# A nanobody against a LuxR-related regulator from Methylicorpusculum

The target was a LuxR C-terminal-related transcriptional regulator from Methylicorpusculum, or possibly one domain of it. The binder was a 112-residue nanobody (VHH), numbered sequentially along its chain rather than by an antibody scheme. All structures and binding outcomes described here were computed, and none was measured.

Target sequence: MSSSCLNLLLLSYGHDPFEGYDGLQRHDFEIQRYRLTPDFTCGADFSAFNLVGLDGLMPSESILELLQTQQKTETSKFIIFNLQENIQNAVNYLQAGARGILTGKHEQQEVADIFQAVHQGAIYIDNDVAQKLAMRHIKKILEPFDTLSSREFDVFCLIAEDFPITYIANQLTISLKTVFNCQTAIRRKLNVQHNEQFKLIAKNNGLI

Starting nanobody: EVQLVESGGGLVQAGGSLRLSCVASGIDVEESIMAWYRQPPGNERDWVATIIGDKTSYADSVKGRFTVSRDNAKNTLYLQMNSLEPEDTATYYCWDQLKSIWGQGTLVTVSS

Computed backbone of the complex, before any changes:
Amino acid sequence: MSSSCLNLLLLSYGHDPFEGYDGLQRHDFEIQRYRLTPDFTCGADFSAFNLVGLDGLMPSESILELLQTQQKTETSKFIIFNLQENIQNAVNYLQAGARGILTGKHEQQEVADIFQAVHQGAIYIDNDVAQKLAMRHIKKILEPFDTLSSREFDVFCLIAEDFPITYIANQLTISLKTVFNCQTAIRRKLNVQHNEQFKLIAKNNGLI
Amino acid sequence: EVQLVESGGGLVQAGGSLRLSCVASGIDVEESIMAWYRQPPGNERDWVATIIGDKTSYADSVKGRFTVSRDNAKNTLYLQMNSLEPEDTATYYCWDQLKSIWGQGTLVTVSS
């Protein structure tokens, strides 16, 4: 079969890390780029594009809403670029249907290979994010977190990253009462009195 | 100031056709993500069509009957509606997704 050009849409919120990447790979991609503003809202259908790149600098709730809305059609593959320091966002985006997670700079040919692989059904995660996710899982089974249930550990990590309680309940698909019960259990098991101590414990153990 | 002004709505019999226009000022429609939505009486706004660059997409309920296009020289977005059905009765809105700006709407009524 002859090679087909992929329709790529790139939506940047700040700096476009792919600026100037067209020159070597333009026959592989037909690229359209838009710079988003704070007024941007999810609502458009992107099904005309094989791949859609979303800037991780966008508010996470906007990214999640867009991914969840577009997941129903399943016609486009979504890649998050410029993902910043919050690895829980990487988990949430993957769960919502994103198939690529990029954080740093990549050479132009590497970007082209990543996008092709995602189009063909791969899940791609930059090594630094993949290592952090693996490390988070490993640390869950080690002291002091080995006494926490999986649910309690997820709640702990989200509180340590300063997410609001209502966000935590929604993201883990549990009630507010369950979040409060988890907080009480976490404090008891980690021998602390206040949720503010969660962030310090997480930092001292390399979770954040 | 950014404004979107729809026109071309009206009363039409089932099977008929209408062309809606959305004239933009304060933005270039070529440089934006533009869409049409409709709000049937007593219901929420439903997505109809999107145009991004030279690519278009449509809701299943309108595929093959509606065509979105634009005239960059006139800074105008169009929606050509053919084979209209009573269920197409709605207020139709032009939407600039990058600026989050809605037009005022134009009413389309399709009689049986």

The site on the target combined strand residues (N7, L9, E30, Q32 and Y34) with a loop region running from L36 to F49. It offered aromatic rings at Y34, F40, F46 and F49, acidic groups at E30, D39 and D45, and accessible backbone along the loop.

In the starting model, the nanobody's CDR1 met target Y34, its CDR2 lay against the strands and target F46 and F49, and its CDR3 followed the loop around target F40. Framework residues Y37 and W47 reached target G43 and D45, respectively. Each variant was compared with the working design, the best obtained up to that point.

## 1. S to Y at position 100

With S to Y at position 100, affinity for the target was predicted to fall. The serine, in CDR3, had rested against target D39. The tyrosine variant could not be placed on the target with confidence, so its contacts were unknown. A large, rigid ring may have been hard to accommodate beside this loop. Serine was kept.

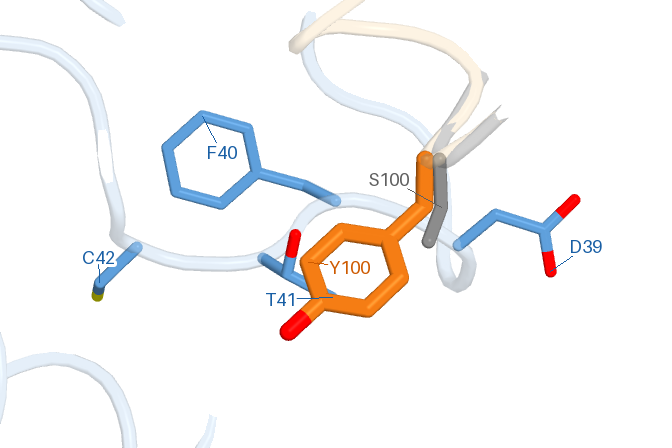
S to Y at position 100, laid onto the earlier pose, with the old side chain gray, the new one orange and target D39, F40, T41 and C42 blue. Throughout, dashed lines are the polar contacts of just the one model drawn; a bond that most other predictions lack is treated as absent in the text.

## 2. I to T at position 33

Compared with the working design, the binder carrying I to T at position 33 showed a loss of predicted affinity. This CDR1 isoleucine had packed on target Y34, and no reliable pose emerged without it. Threonine is also branched, but shorter and more polar, and probably made a poorer partner for the ring. Isoleucine stayed.

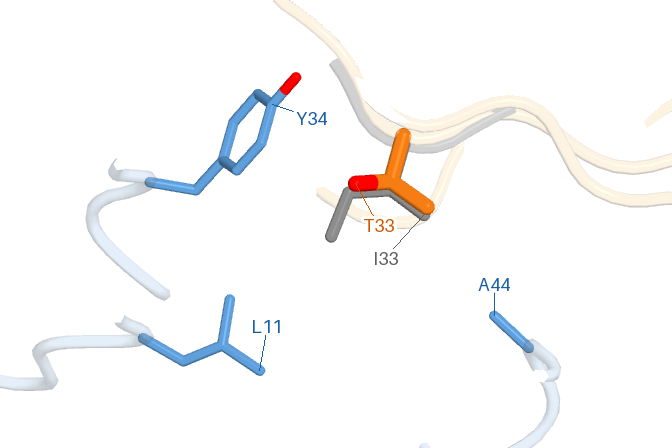
I to T at position 33, laid onto the earlier pose, with target L11, Y34 and A44.

## 3. D to Y at position 54

Substituting D to Y at position 54 was predicted to be detrimental to binding. The CDR2 aspartate had hydrogen-bonded to target Q32 while lying near the like charge of target E30. Tyrosine removed that charge, but left the binding mode uncertain. Any relief of repulsion was perhaps outweighed by added bulk or loss of the aspartate's hydrogen bond. The substitution was dropped.

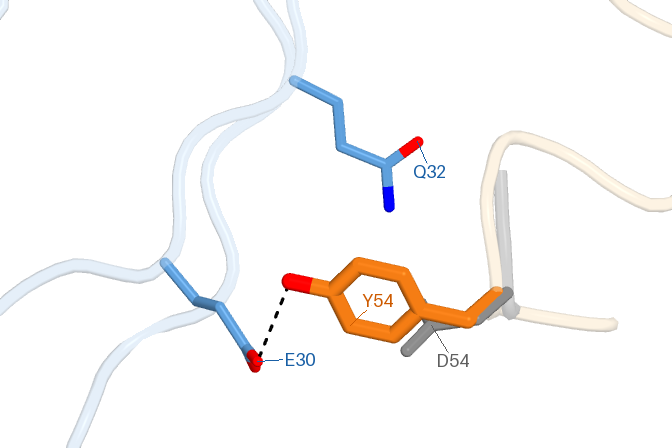
D to Y at position 54, with target E30 and Q32.

## 4. S to N at position 32

Following S to N at position 32, the binder was expected to hold the target less tightly. The serine, in CDR1, had only grazed target Y34, and the asparagine variant gave no dependable complex. So faint a contact did not explain the loss, which may have involved the shape of CDR1 itself. Serine remained.

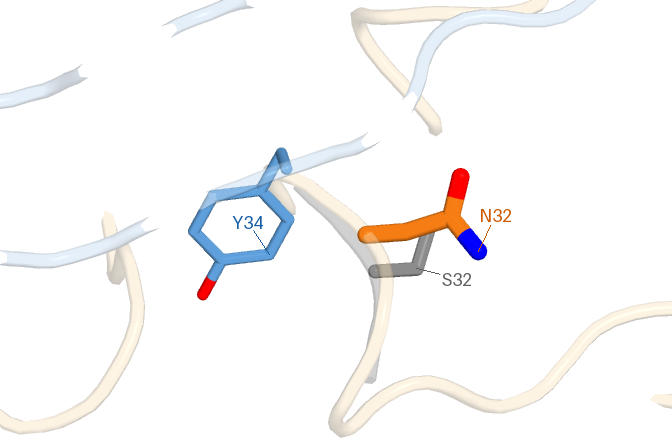
S to N at position 32, with target Y34.

## 5. S to N at position 100

For the variant with S to N at position 100, the predicted strength of binding grew. Asparagine kept the serine's packing on target D39 and extended it to target T41. A compact amide apparently suited this polar stretch, reaching farther than serine without the bulk of tyrosine. This variant became the working design.

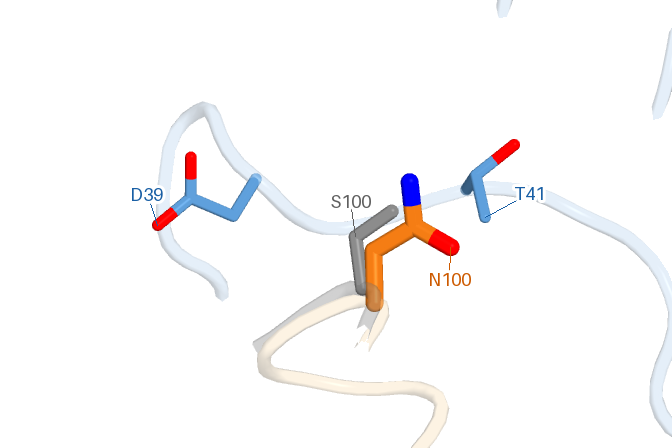
S to N at position 100, with target D39 and T41.

## 6. S to I at position 32

When the binder carried S to I at position 32, its computed affinity fell sharply. The serine's glancing contact with target Y34 gave way to a complex that could not be modelled with confidence. Both asparagine and isoleucine are larger than serine and lack its hydroxyl, and either difference could have mattered. The working design was unchanged.

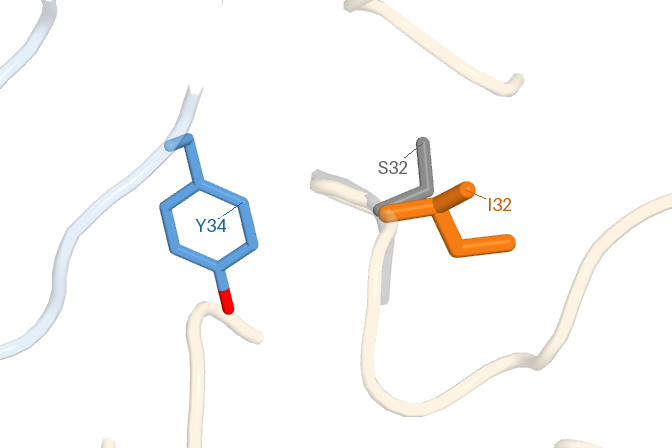
S to I at position 32, with target Y34.

## 7. T to N at position 50

Relative to the working design, the binder with T to N at position 50 showed a large gain in predicted affinity. The CDR2 threonine had only brushed target A44 and D45. Asparagine packed against both and hydrogen-bonded to the backbone of D45, although binder I52 lost its contact with target L9. The amide's reach and polarity seemed to give a closer fit to the loop. The substitution was carried forward alongside N100.

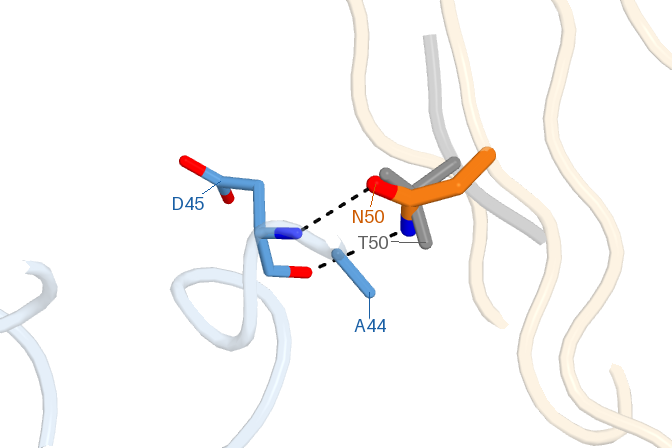
T to N at position 50, with target A44 and D45.

## 8. S to I at position 57

Applied to this binder, S to I at position 57 was predicted to be highly detrimental. The CDR2 serine had packed on target D45 and hydrogen-bonded to it. Isoleucine, which has no hydroxyl to offer a carboxylate, lay instead against target N7, A48 and F49, and the pose shifted.

Binder Y37 exchanged its hydrogen bond to the backbone of target G43 for bonding and packing with D45, and binder E31 gained a backbone hydrogen bond to target Y34. Meanwhile, binder W47 lost target D45 and binder N50 lost target A44. The new contacts evidently did not repay the disruption around the loop, and serine was retained.

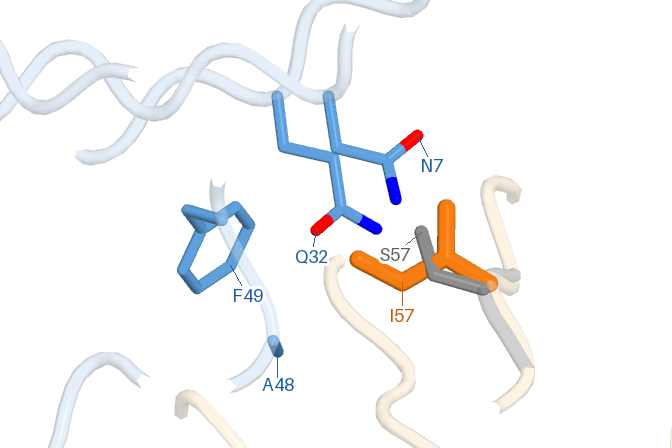
S to I at position 57, the old binder laid onto the new pose, with target N7, Q32, A48 and F49.

## 9. G to Y at position 53

After G to Y at position 53, the binder was predicted to bind much less tightly. The CDR2 glycine had hydrogen-bonded through its backbone to target Y34. Tyrosine packed on Y34 instead, with the nanobody in a different pose. Glycine permits close approach and unusual backbone angles, and the original arrangement probably depended on one or both. Glycine stayed.

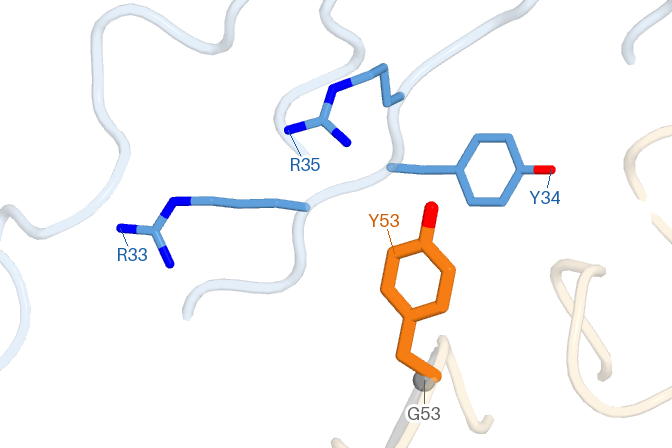
G to Y at position 53, the old binder laid onto the new pose, with target R33, Y34 and R35.

## 10. I to F at position 33

With I to F at position 33, the modelled strength of binding shrank. Phenylalanine kept the isoleucine's contact with target Y34 and also reached target L11, F40 and F46. However, binder N50 lost its packing on target A44, while binder Q97 lost both its packing on target F40 and its hydrogen bond to the backbone of T41. The ring seemed to gain its contacts at its neighbors' expense. Taken with the threonine result, this suggested a need for a medium-sized nonpolar side chain, and isoleucine was kept.

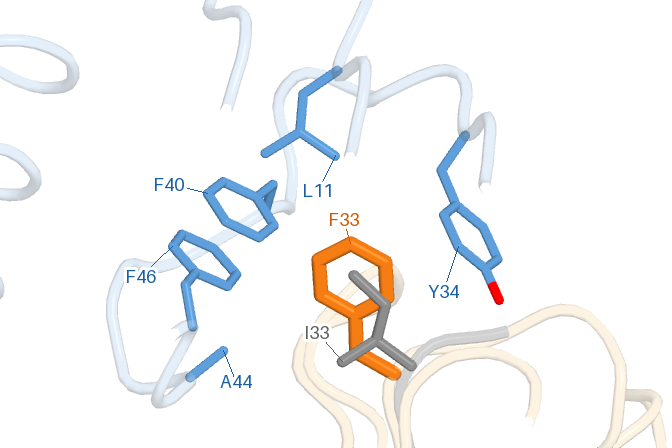
I to F at position 33, with target L11, Y34, F40, A44 and F46.

## 11. N to L at position 50

Once the binder carried N to L at position 50, its affinity was predicted to drop steeply. Asparagine had packed on target A44 and D45 and bonded to the D45 backbone, whereas leucine yielded no trustworthy pose. The two side chains are similar in shape, but leucine cannot hydrogen-bond, which suggested that filling the space was not enough. Asparagine remained.

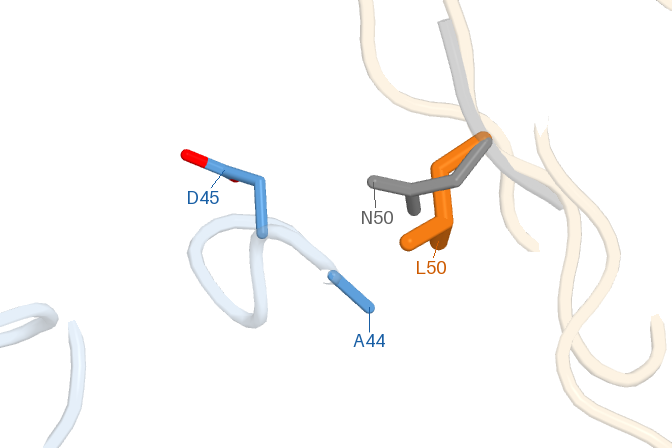
N to L at position 50, laid onto the earlier pose, with target A44 and D45.

## 12. S to T at position 32

Against the working design, the binder with S to T at position 32 showed essentially no change in predicted affinity. Threonine skimmed target Y34 just as serine had. Since asparagine and isoleucine had both fared worse, the position appeared to prefer a small side chain with a hydroxyl, although the target contacts did not reveal why. Serine was left in place.

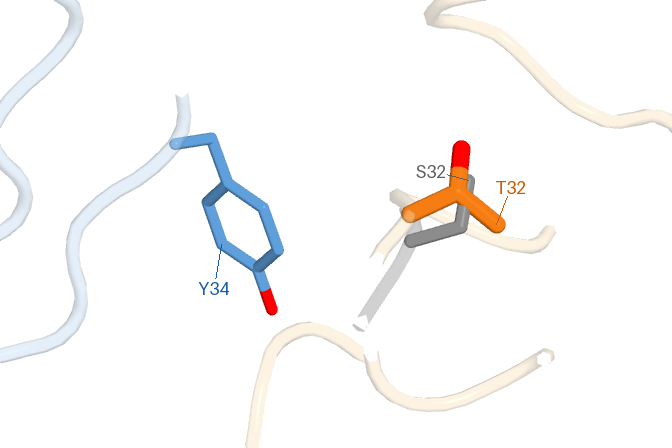
S to T at position 32, with target Y34.

## 13. N to R at position 50

Introducing N to R at position 50 was predicted to be very damaging to binding. The asparagine's fit against target A44 and D45 was replaced by an unresolved binding mode. Arginine might seem a natural partner for D45, but asparagine's hydrogen bond had been to that residue's backbone, and a long, charged side chain was probably too much for the space. It was not adopted.

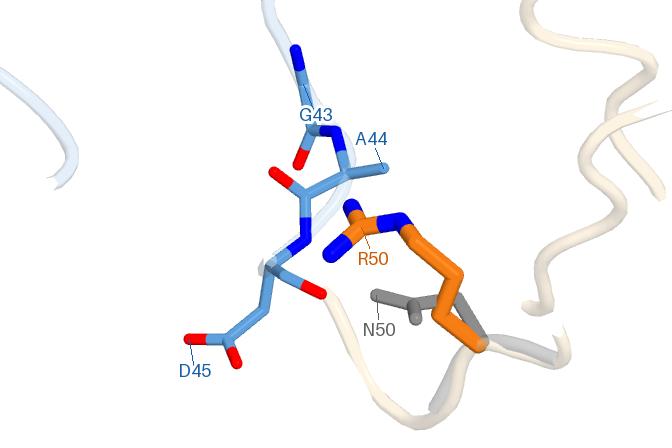
N to R at position 50, laid onto the earlier pose, with target G43, A44 and D45.

## 14. Q to A at position 97

Following Q to A at position 97, the binder was expected to bind more tightly. The CDR3 glutamine had packed on target F40, T41, G43 and A44 and hydrogen-bonded to the backbone of T41 and A44. Alanine made only a backbone-to-backbone hydrogen bond with T41.

Around it, binder W95 gained packing on target A44 and binder N100 gained a hydrogen bond to target T41, while binder L98 lost contact with target Y34. Shortening the side chain may have let CDR3 settle more favorably along the loop. This variant became the working design.

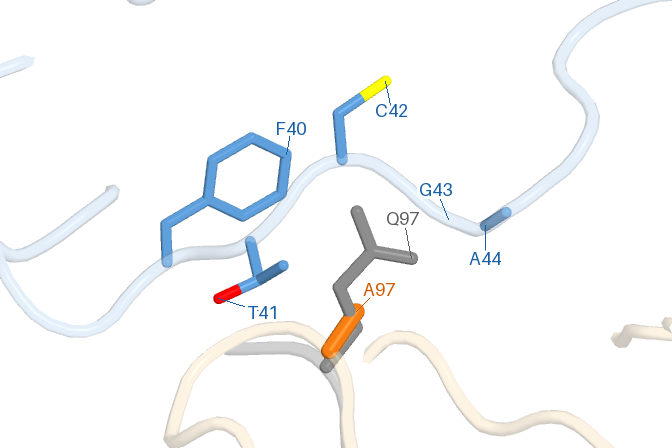
Q to A at position 97, with target F40, T41, C42, G43 and A44.

## 15. N to T at position 50

For the variant with N to T at position 50, which restored the starting residue, predicted binding weakened. In this background threonine packed on target A44 and bonded to the D45 backbone, but lacked asparagine's packing on D45. Binder I52 regained target L9, while binder S57 lost its packing on D45 and binder L98 lost a backbone-to-backbone hydrogen bond with target F40. Asparagine's advantage therefore seemed to lie in its overall fit, beyond the hydrogen bond that both could make. It was retained.

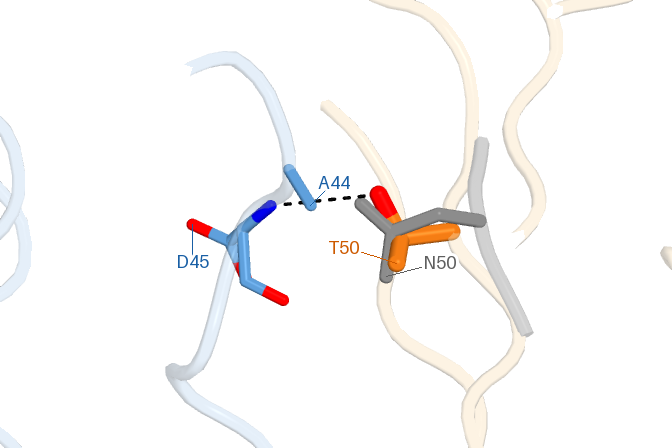
N to T at position 50, with target A44 and D45.

## 16. E to F at position 30

With E to F at position 30 of the binder, affinity was predicted to hold about steady. The CDR1 glutamate had made only marginal contact with target Y34, and phenylalanine made no persistent contact with the target. The position probably lay too far out for its chemistry to matter much. Glutamate was kept.

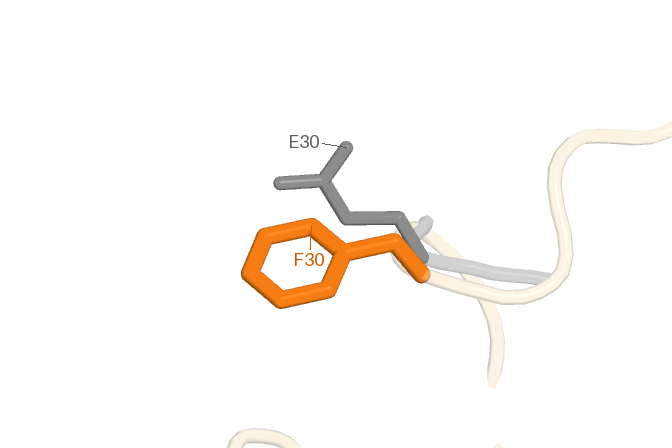
E to F at binder position 30, with no target residue near enough to be drawn.

## The resulting design and what the target favored

The best design came from variant 14 and combined T to N at position 50, Q to A at position 97 and S to N at position 100. Its interface was modelled with confidence, and its predicted binding was far stronger than that of the starting nanobody.

Final nanobody: EVQLVESGGGLVQAGGSLRLSCVASGIDVEESIMAWYRQPPGNERDWVANIIGDKTSYADSVKGRFTVSRDNAKNTLYLQMNSLEPEDTATYYCWDALKNIWGQGTLVTVSS

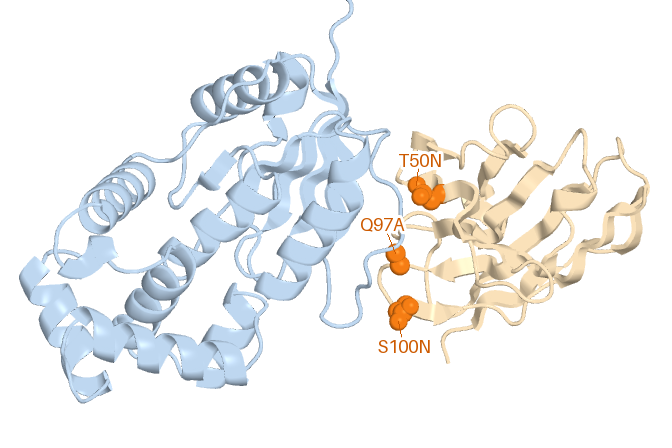
The final complex, with the target pale blue, the binder pale orange and the side chains that differ from the start as orange spheres.

Along the target loop, the predictions favored compact side chains able to meet backbone and polar groups. Binder N50 and S57 served the region of target A44 and D45, supported by framework Y37 and W47. In CDR3, a small residue at 97 and an amide at 100 suited target T41, with binder W95 and L98 packing alongside.

On the strand side, they favored isoleucine at binder position 33 against target Y34, glycine at 53, aspartate over tyrosine at 54, and serine or threonine at 32. Binder I52 packed on target Y34, F46 and F49, and binder K55 formed a salt bridge with target E30, though neither was varied. Binder position 30 tolerated a very different side chain.

The predictions disfavored aromatic rings at binder positions 33, 53, 54 and 100, larger aliphatic groups at 32, 50 and 57, and arginine at 50. Additional contacts at one position brought no predicted benefit when they came at the cost of the neighbors' hold on the target loop.